# Shaping a minibinder against an acyl carrier protein

The starting design is an 87-residue helical minibinder that lays its second helix across the acyl carrier protein of Fructilactobacillus fructivorans, with its first helix alongside.

Target sequence: MDREIVFKKVAEITSNRFKVPVDKVTDDLNFTNDLGADFIDMAGFIVELEDEFGDVFTSENTENISDVSDLVDVIIRDTDPKSKKHISKK

Starting design: NEVNSEEEERIIRELARLIRQIAESYQETRDERFLRAATRLLIARARKEGFSERAIRVLLRVLEIALDYELSEEEIFALIRELLRQQ

In silico complex, binder last:
Amino acid sequence: MDREIVFKKVAEITSNRFKVPVDKVTDDLNFTNDLGADFIDMAGFIVELEDEFGDVFTSENTENISDVSDLVDVIIRDTDPKSKKHISKK
Amino acid sequence: NEVNSEEEERIIRELARLIRQIAESYQETRDERFLRAATRLLIARARKEGFSERAIRVLLRVLEIALDYELSEEEIFALIRELLRQQ
């Protein structure tokens, strides 16, 4: 999936969830530092992202998510056939 | 072998706070998708703090108890420490 398309979808979801203008959602927008997202906010946000992108998030790949670019990279990596792995999480 | 017990207790207290928040939110909403997402984040946080797979199982067992019982943050903290000490 094209990174620009994924970024635009992530930016829309971020804008809607955290009530910020979509044009203010940049690659380096930090969920905790810039949006004040707490643990509960992030859990709800992940549910919304899964509605759009499917079961792309694991405990391993969410360990280092801090900003919008981290999210986009996880989504691209999981939807890329070359990087797809057997993830036995259910 | 505890190298820094004050830091360990601070981390366990933070995890207890997260477990209480997850349990309270789930008790109000009964949202299974939220619980699954929050559990993944709890595991991710524990791994980032260096918890072993066995220690993570203790955290998940405590979360399960907290979903069924109204436990204070202090009670959750004590339960984590007791179960970690047993193994």

From helix 1, the binder's L18 and I22 rest on the target's F39, and Q21 meets the target's I40. On helix 2, F34, A37 and L41 cover a hydrophobic stretch of the target between F39 and I46, while I43 and A44 reach toward its S59 and E63. The binder's R33, R40 and R47 form salt bridges with the target's D51, E50 and E60, respectively.

Every structure and binding outcome here is a computed prediction, not a measurement. Each mutant is built on the best design so far, the baseline, and compared with it.

## Along helix 2

The first mutant is R33Y+K48Y. The binder's R33 lies against the target's V47, hydrogen bonds to its backbone and pairs with D51, while K48 only grazes the target's E63. The mutant is predicted to bind worse, and the model cannot place it with confidence. Taking positive charge away from an acidic surface is a plausible cause, though the two edits cannot be judged separately.

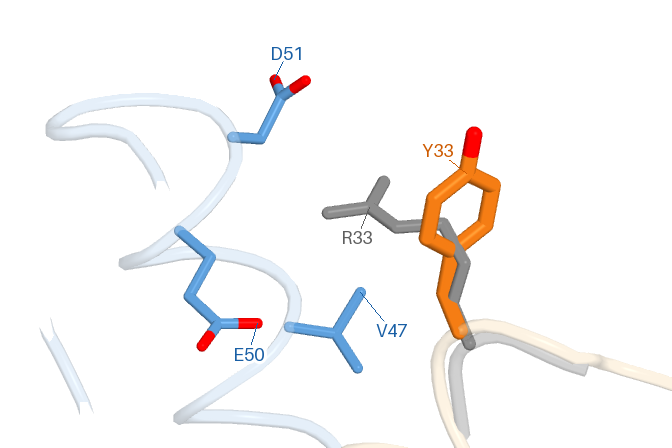
R33Y beside the target's V47, E50 and D51, with the old side chain in gray, the new one in orange and target residues in blue. Only one of the repeated predictions is pictured each time, with dashes for its possible hydrogen bonds; the text follows the consensus of the predictions, so the two can differ.

R40Y replaces the arginine that pairs with the target's E50. Predicted binding stays about the same, and the baseline stands. The tyrosine lies against the target's F57, T58 and S59, while the binder's R47 loses its hydrogen bond to S59. The ring's new packing may roughly repay the lost polar interactions.

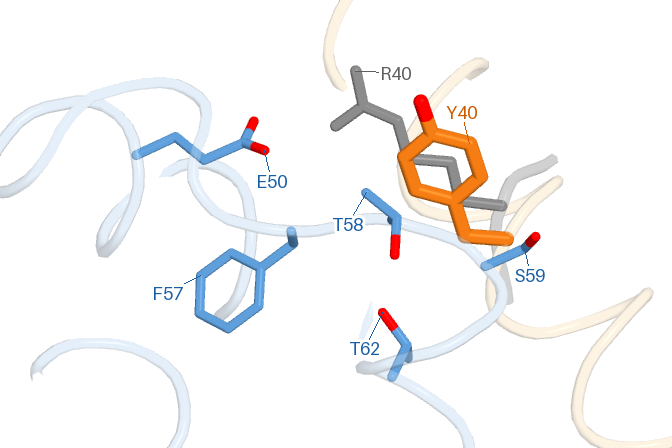
R40Y with the target's E50, F57, T58, S59 and T62.

I43L swaps the binder residue resting on the target's S59 for its isomer. The edit makes no real difference to predicted binding and is set aside. Leucine still reaches S59, although the binder's A44 slips off the target's E63. Either branching pattern seems to serve here.

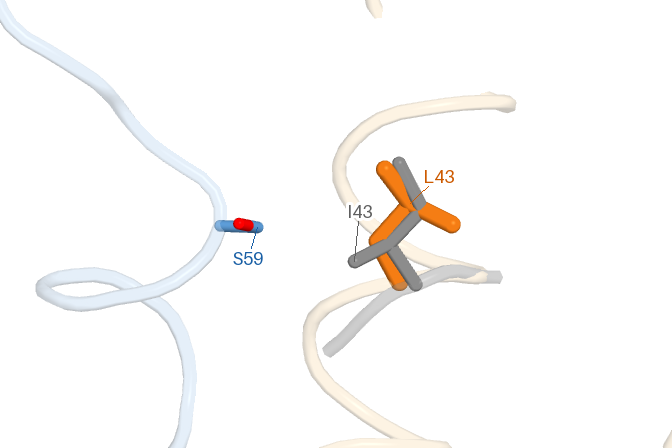
I43L next to the target's S59.

A37E+A44N changes two binder alanines: A37, which sits against the target's A43 and I46, and A44, which touches its E63. This pair is predicted to bind worse, and no reliable pose emerges. Glutamate would bring charge to a hydrophobic patch, and both new side chains need more room, so either could be responsible.

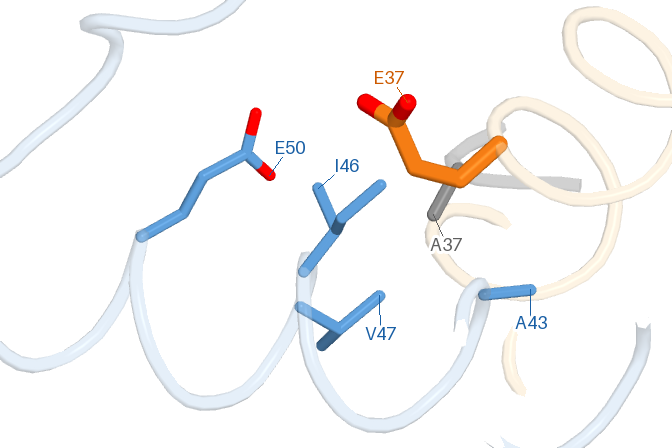
A37E with the target's A43, I46, V47 and E50.

A38P puts proline where the binder's alanine just brushes the target's F39 and A43. The prediction comes out about even, so alanine stays. Proline makes fuller contact with both, but the binder's F34 loses the target's I40 and A43, and R33 loses its backbone hydrogen bond to V47. Proline often distorts a helix, which could explain why a local gain comes with losses nearby.

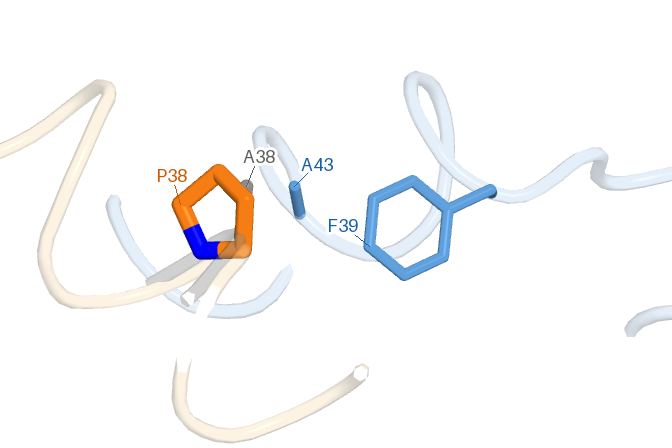
A38P facing the target's F39 and A43.

R36D reverses the charge of a binder residue that only skims the target's E50. The mutant is predicted to bind better and becomes the baseline. The aspartate has no lasting contact with the target, but the binder's R40 now lies against the target's T58. The effect may be indirect: an aspartate one turn from R40 and R33 could steady those arginines, where a third arginine would repel them.

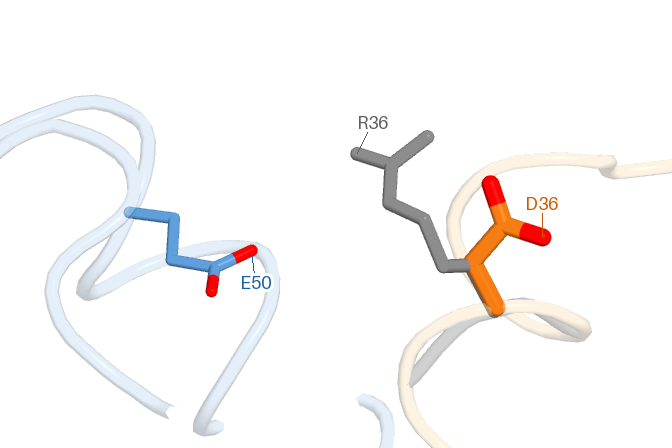
R36D near the target's E50.

A44I enlarges the binder alanine that, in this baseline, touches the target's S59 and E63. Predicted binding is far worse, with no dependable pose to inspect. The helix probably runs too close to the target here to fit a bulky, branched side chain.

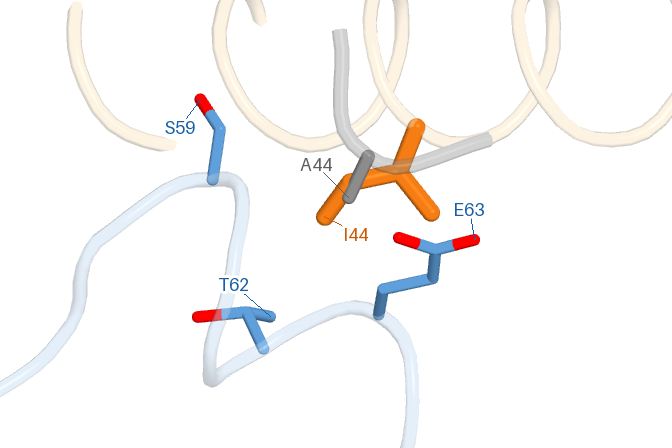
A44I with the target's S59, T62 and E63.

L42K changes a binder leucine that has only glancing contact with the target's F39. It is predicted to bind far worse, and its position on the target becomes uncertain. So faint a contact does not explain the loss. The leucine may instead support the binder's own core, where a charge would be costly.

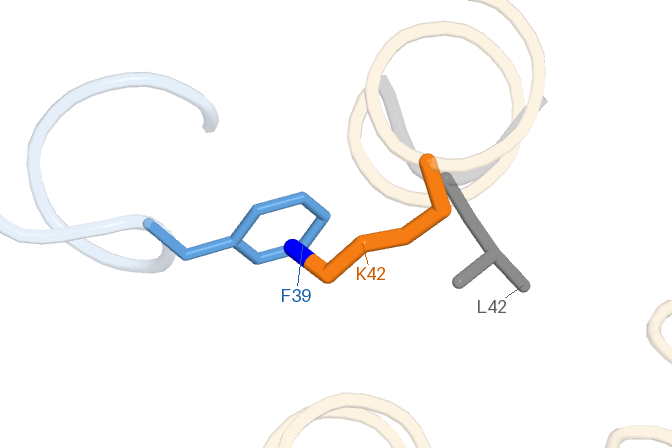
L42K laid onto the earlier design's pose, beside the target's F39.

## Around the target's F39, I40 and A43

S25T+L83G pairs an edit in helix 1, where the binder's S25 grazes the target's I40, with one in helix 4, where L83 makes no persistent target contact. The mutant is predicted to bind better, and both edits join the baseline. T25 still only brushes I40 and G83 stays out of the interface, but the binder's L41 now also reaches the target's T62. A small shift in seating is possible, though neither edit can be credited alone.

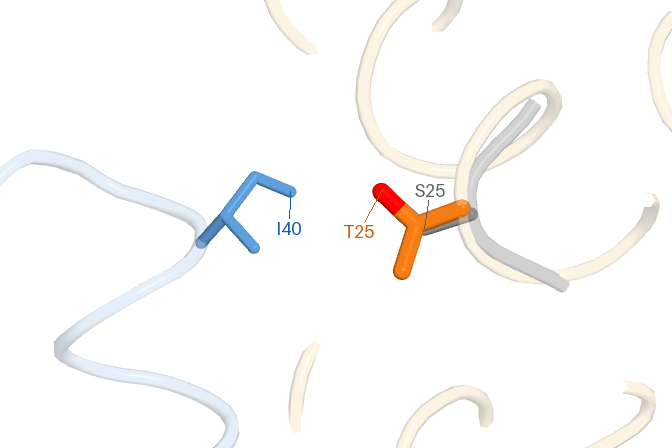
S25T next to the target's I40.

T25A trims that same threonine, with its light touch on the target's I40. Binding is predicted to be worse, so threonine remains. Alanine actually makes fuller contact with I40, but the binder's L41 loses the target's T62, A44 loses S59, and R47 loses its salt bridge to E60. Threonine may help hold the binder at an angle that suits the far end of helix 2.

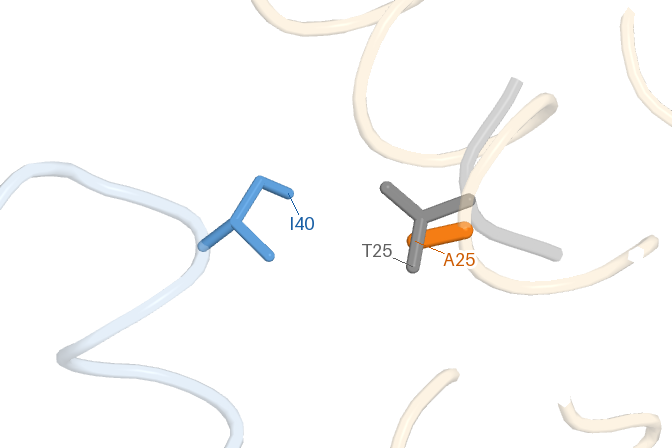
T25A beside the target's I40.

L41E puts an acid in place of the binder leucine that nestles among the target's F39, M42, A43, I46 and T62. The mutant is predicted to bind far worse, and the model finds no convincing arrangement for the pair. Burying a carboxylate here would likely mean stripping away its water without offering a positive partner.

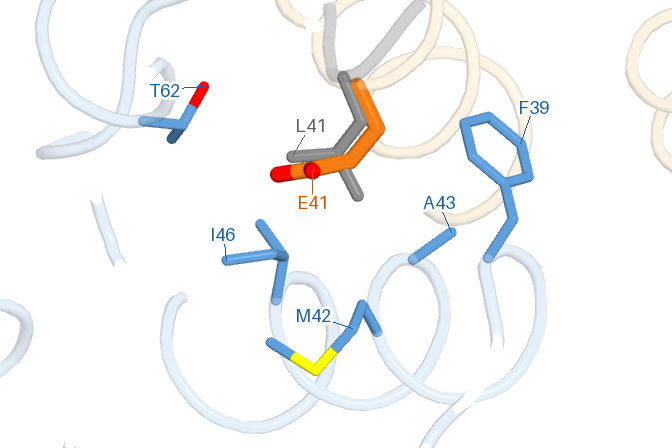
L41E among the target's F39, M42, A43, I46 and T62.

F34L shrinks the binder's aromatic contact with the target's I40 and A43. This one is predicted to bind better and is carried forward. Leucine keeps A43 but gives up I40, so added contact is not the explanation. A smaller hydrophobic side chain may simply sit more comfortably against the target helix.

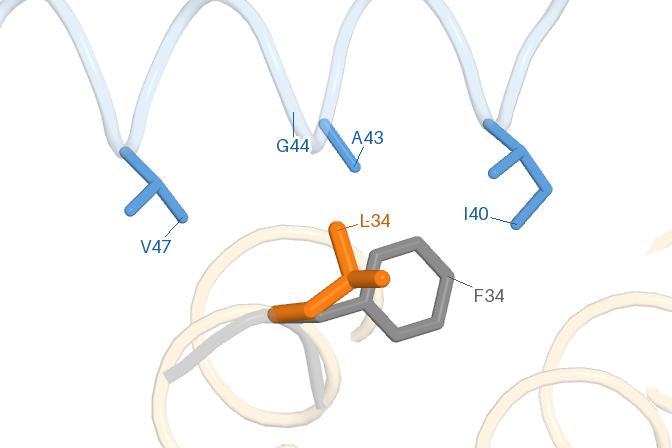
F34L with the target's I40, A43, G44 and V47.

A37L adds bulk where the binder's alanine meets the target's A43 and I46. The prediction is for far worse binding, and no trustworthy pose results. Leucine suits the hydrophobic chemistry, so size is the likely problem. That reading also fits the earlier mutant with glutamate here.

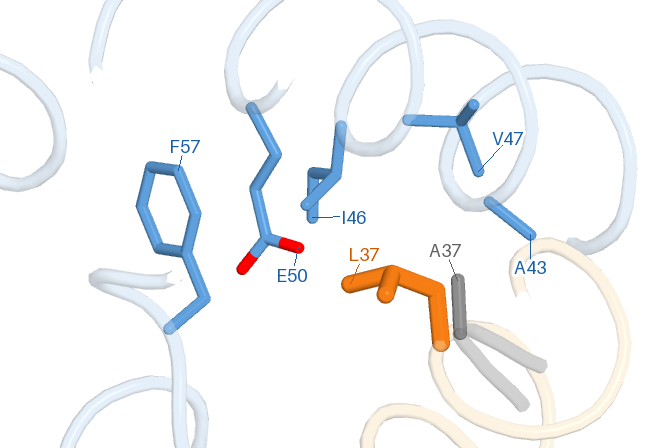
A37L facing the target's A43, I46, V47, E50 and F57.

## The flanks of the interface and the binder's scaffold

L18K+A44H edits opposite flanks: the binder's L18 rests on the target's F39, and A44 now sits against its T62 and E63. Together they are predicted to bind far worse. Lysine still lies on F39, and histidine touches E63 and hydrogen bonds to the backbone of the target's S59 and E63. Elsewhere, the binder's R33 loses its hydrogen bond to the target's V47, A37 loses I46, and R40 loses S59. Histidine may prop the helix away, though the new charge beside F39 could also contribute.

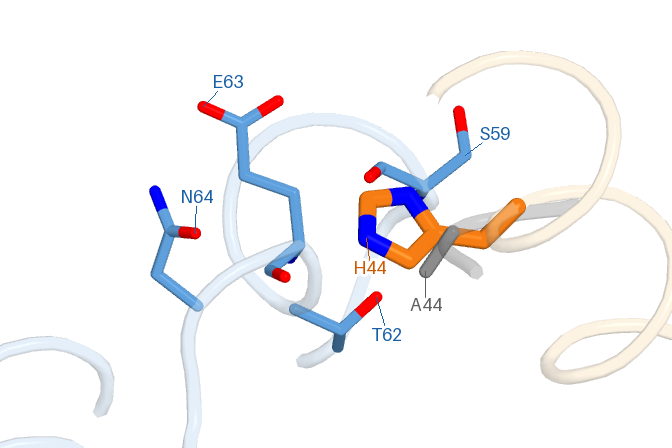
A44H with the target's S59, T62, E63 and N64.

I11A shortens a helix 1 residue of the binder that has no regular contact with the target. Predicted binding is essentially unchanged, and the edit is not kept. Alanine also stays clear of the target, and the interface seems not to need the larger side chain.

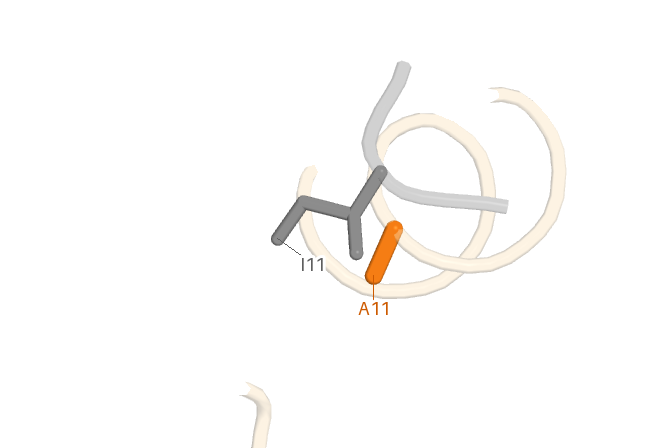
I11A, with no target residue close enough to be drawn.

I12V removes a single carbon from the neighboring binder residue, also outside the interface. The mutant is predicted to bind about as well as the baseline, which stays in place. Valine gains no target contact and probably preserves much of the local packing.

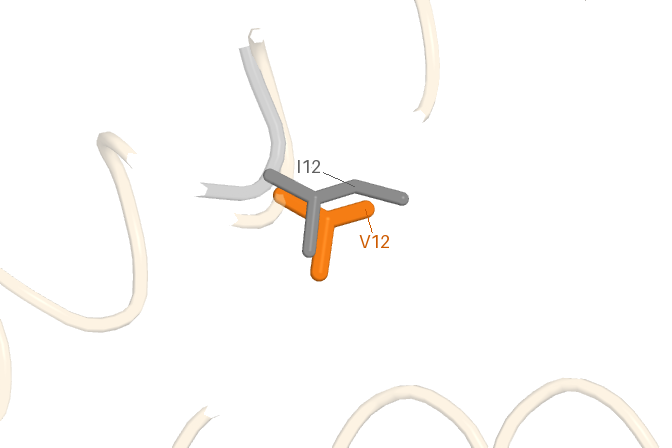
I12V, too far from the target for any of its residues to appear.

Q27H alters another helix 1 position on the binder with no consistent target partner. The predicted outcome is level, so glutamine is retained. Histidine does not engage the target either, which likely accounts for the lack of effect.

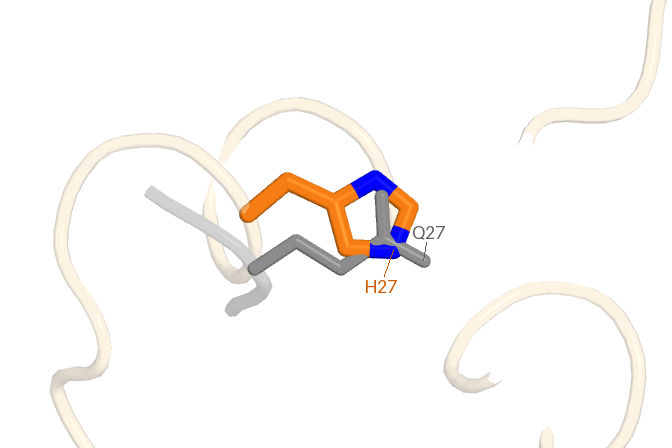
Q27H, with no target residue near enough to show.

L42M+A44I changes the binder leucine that skims the target's F39 and the alanine against its T62 and E63. The combination is predicted to bind far worse. Methionine still only brushes F39, and isoleucine touches the target's S59, T62 and E63. However, the binder's R40 and I43 both come away from S59, and R47 loses its hydrogen bond there. A44I alone was already very costly, so crowding at that position could account for the result, leaving the effect of methionine unknown.

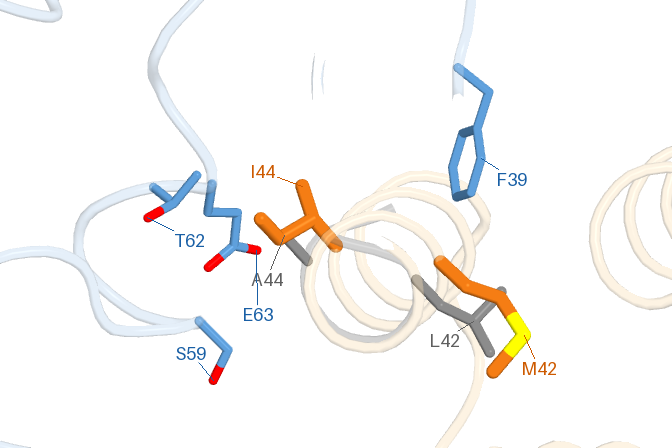
A44I and L42M with the target's F39, S59, T62 and E63.

## What this target wants

The best design carries S25T+F34L+R36D+L83G. It is predicted to bind far better than the starting design, with a confidently modelled interface.

Final design: NEVNSEEEERIIRELARLIRQIAETYQETRDERLLDAATRLLIARARKEGFSERAIRVLLRVLEIALDYELSEEEIFALIREGLRQQ

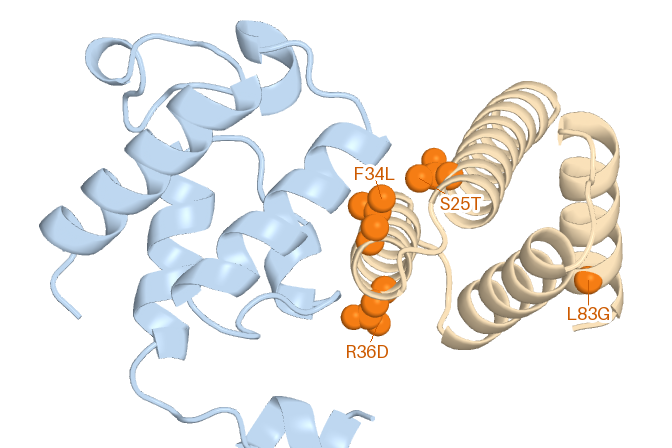
The final complex, with the target in pale blue, the binder in pale orange and side chains that differ from the start as orange spheres.

The predictions favor a hydrophobic center that fits closely. The binder's L41 anchors it against the target's F39, M42, A43 and T62, while L18 and I22 also cover F39. On the binder, leucine is preferred to phenylalanine at 34, and threonine to alanine at 25, beside the target's I40. Binder positions 37 and 44 appear to need a small side chain, since every mutant that enlarges either alanine fares worse, even when the new residue adds contacts.

Around that center, the modelled interface matches positive charge to the target's acids. The binder's R33, R40 and R47 pair with the target's D51, E50 and E60, and K48 makes a backbone hydrogen bond with E63. Positive charge is not needed everywhere, though: on the binder, tyrosine does about as well at 40, and aspartate is favored over arginine at 36.

The changes to avoid, according to these predictions, are bulk at binder positions 37 and 44 and charge in place of the leucines at 41 and 42.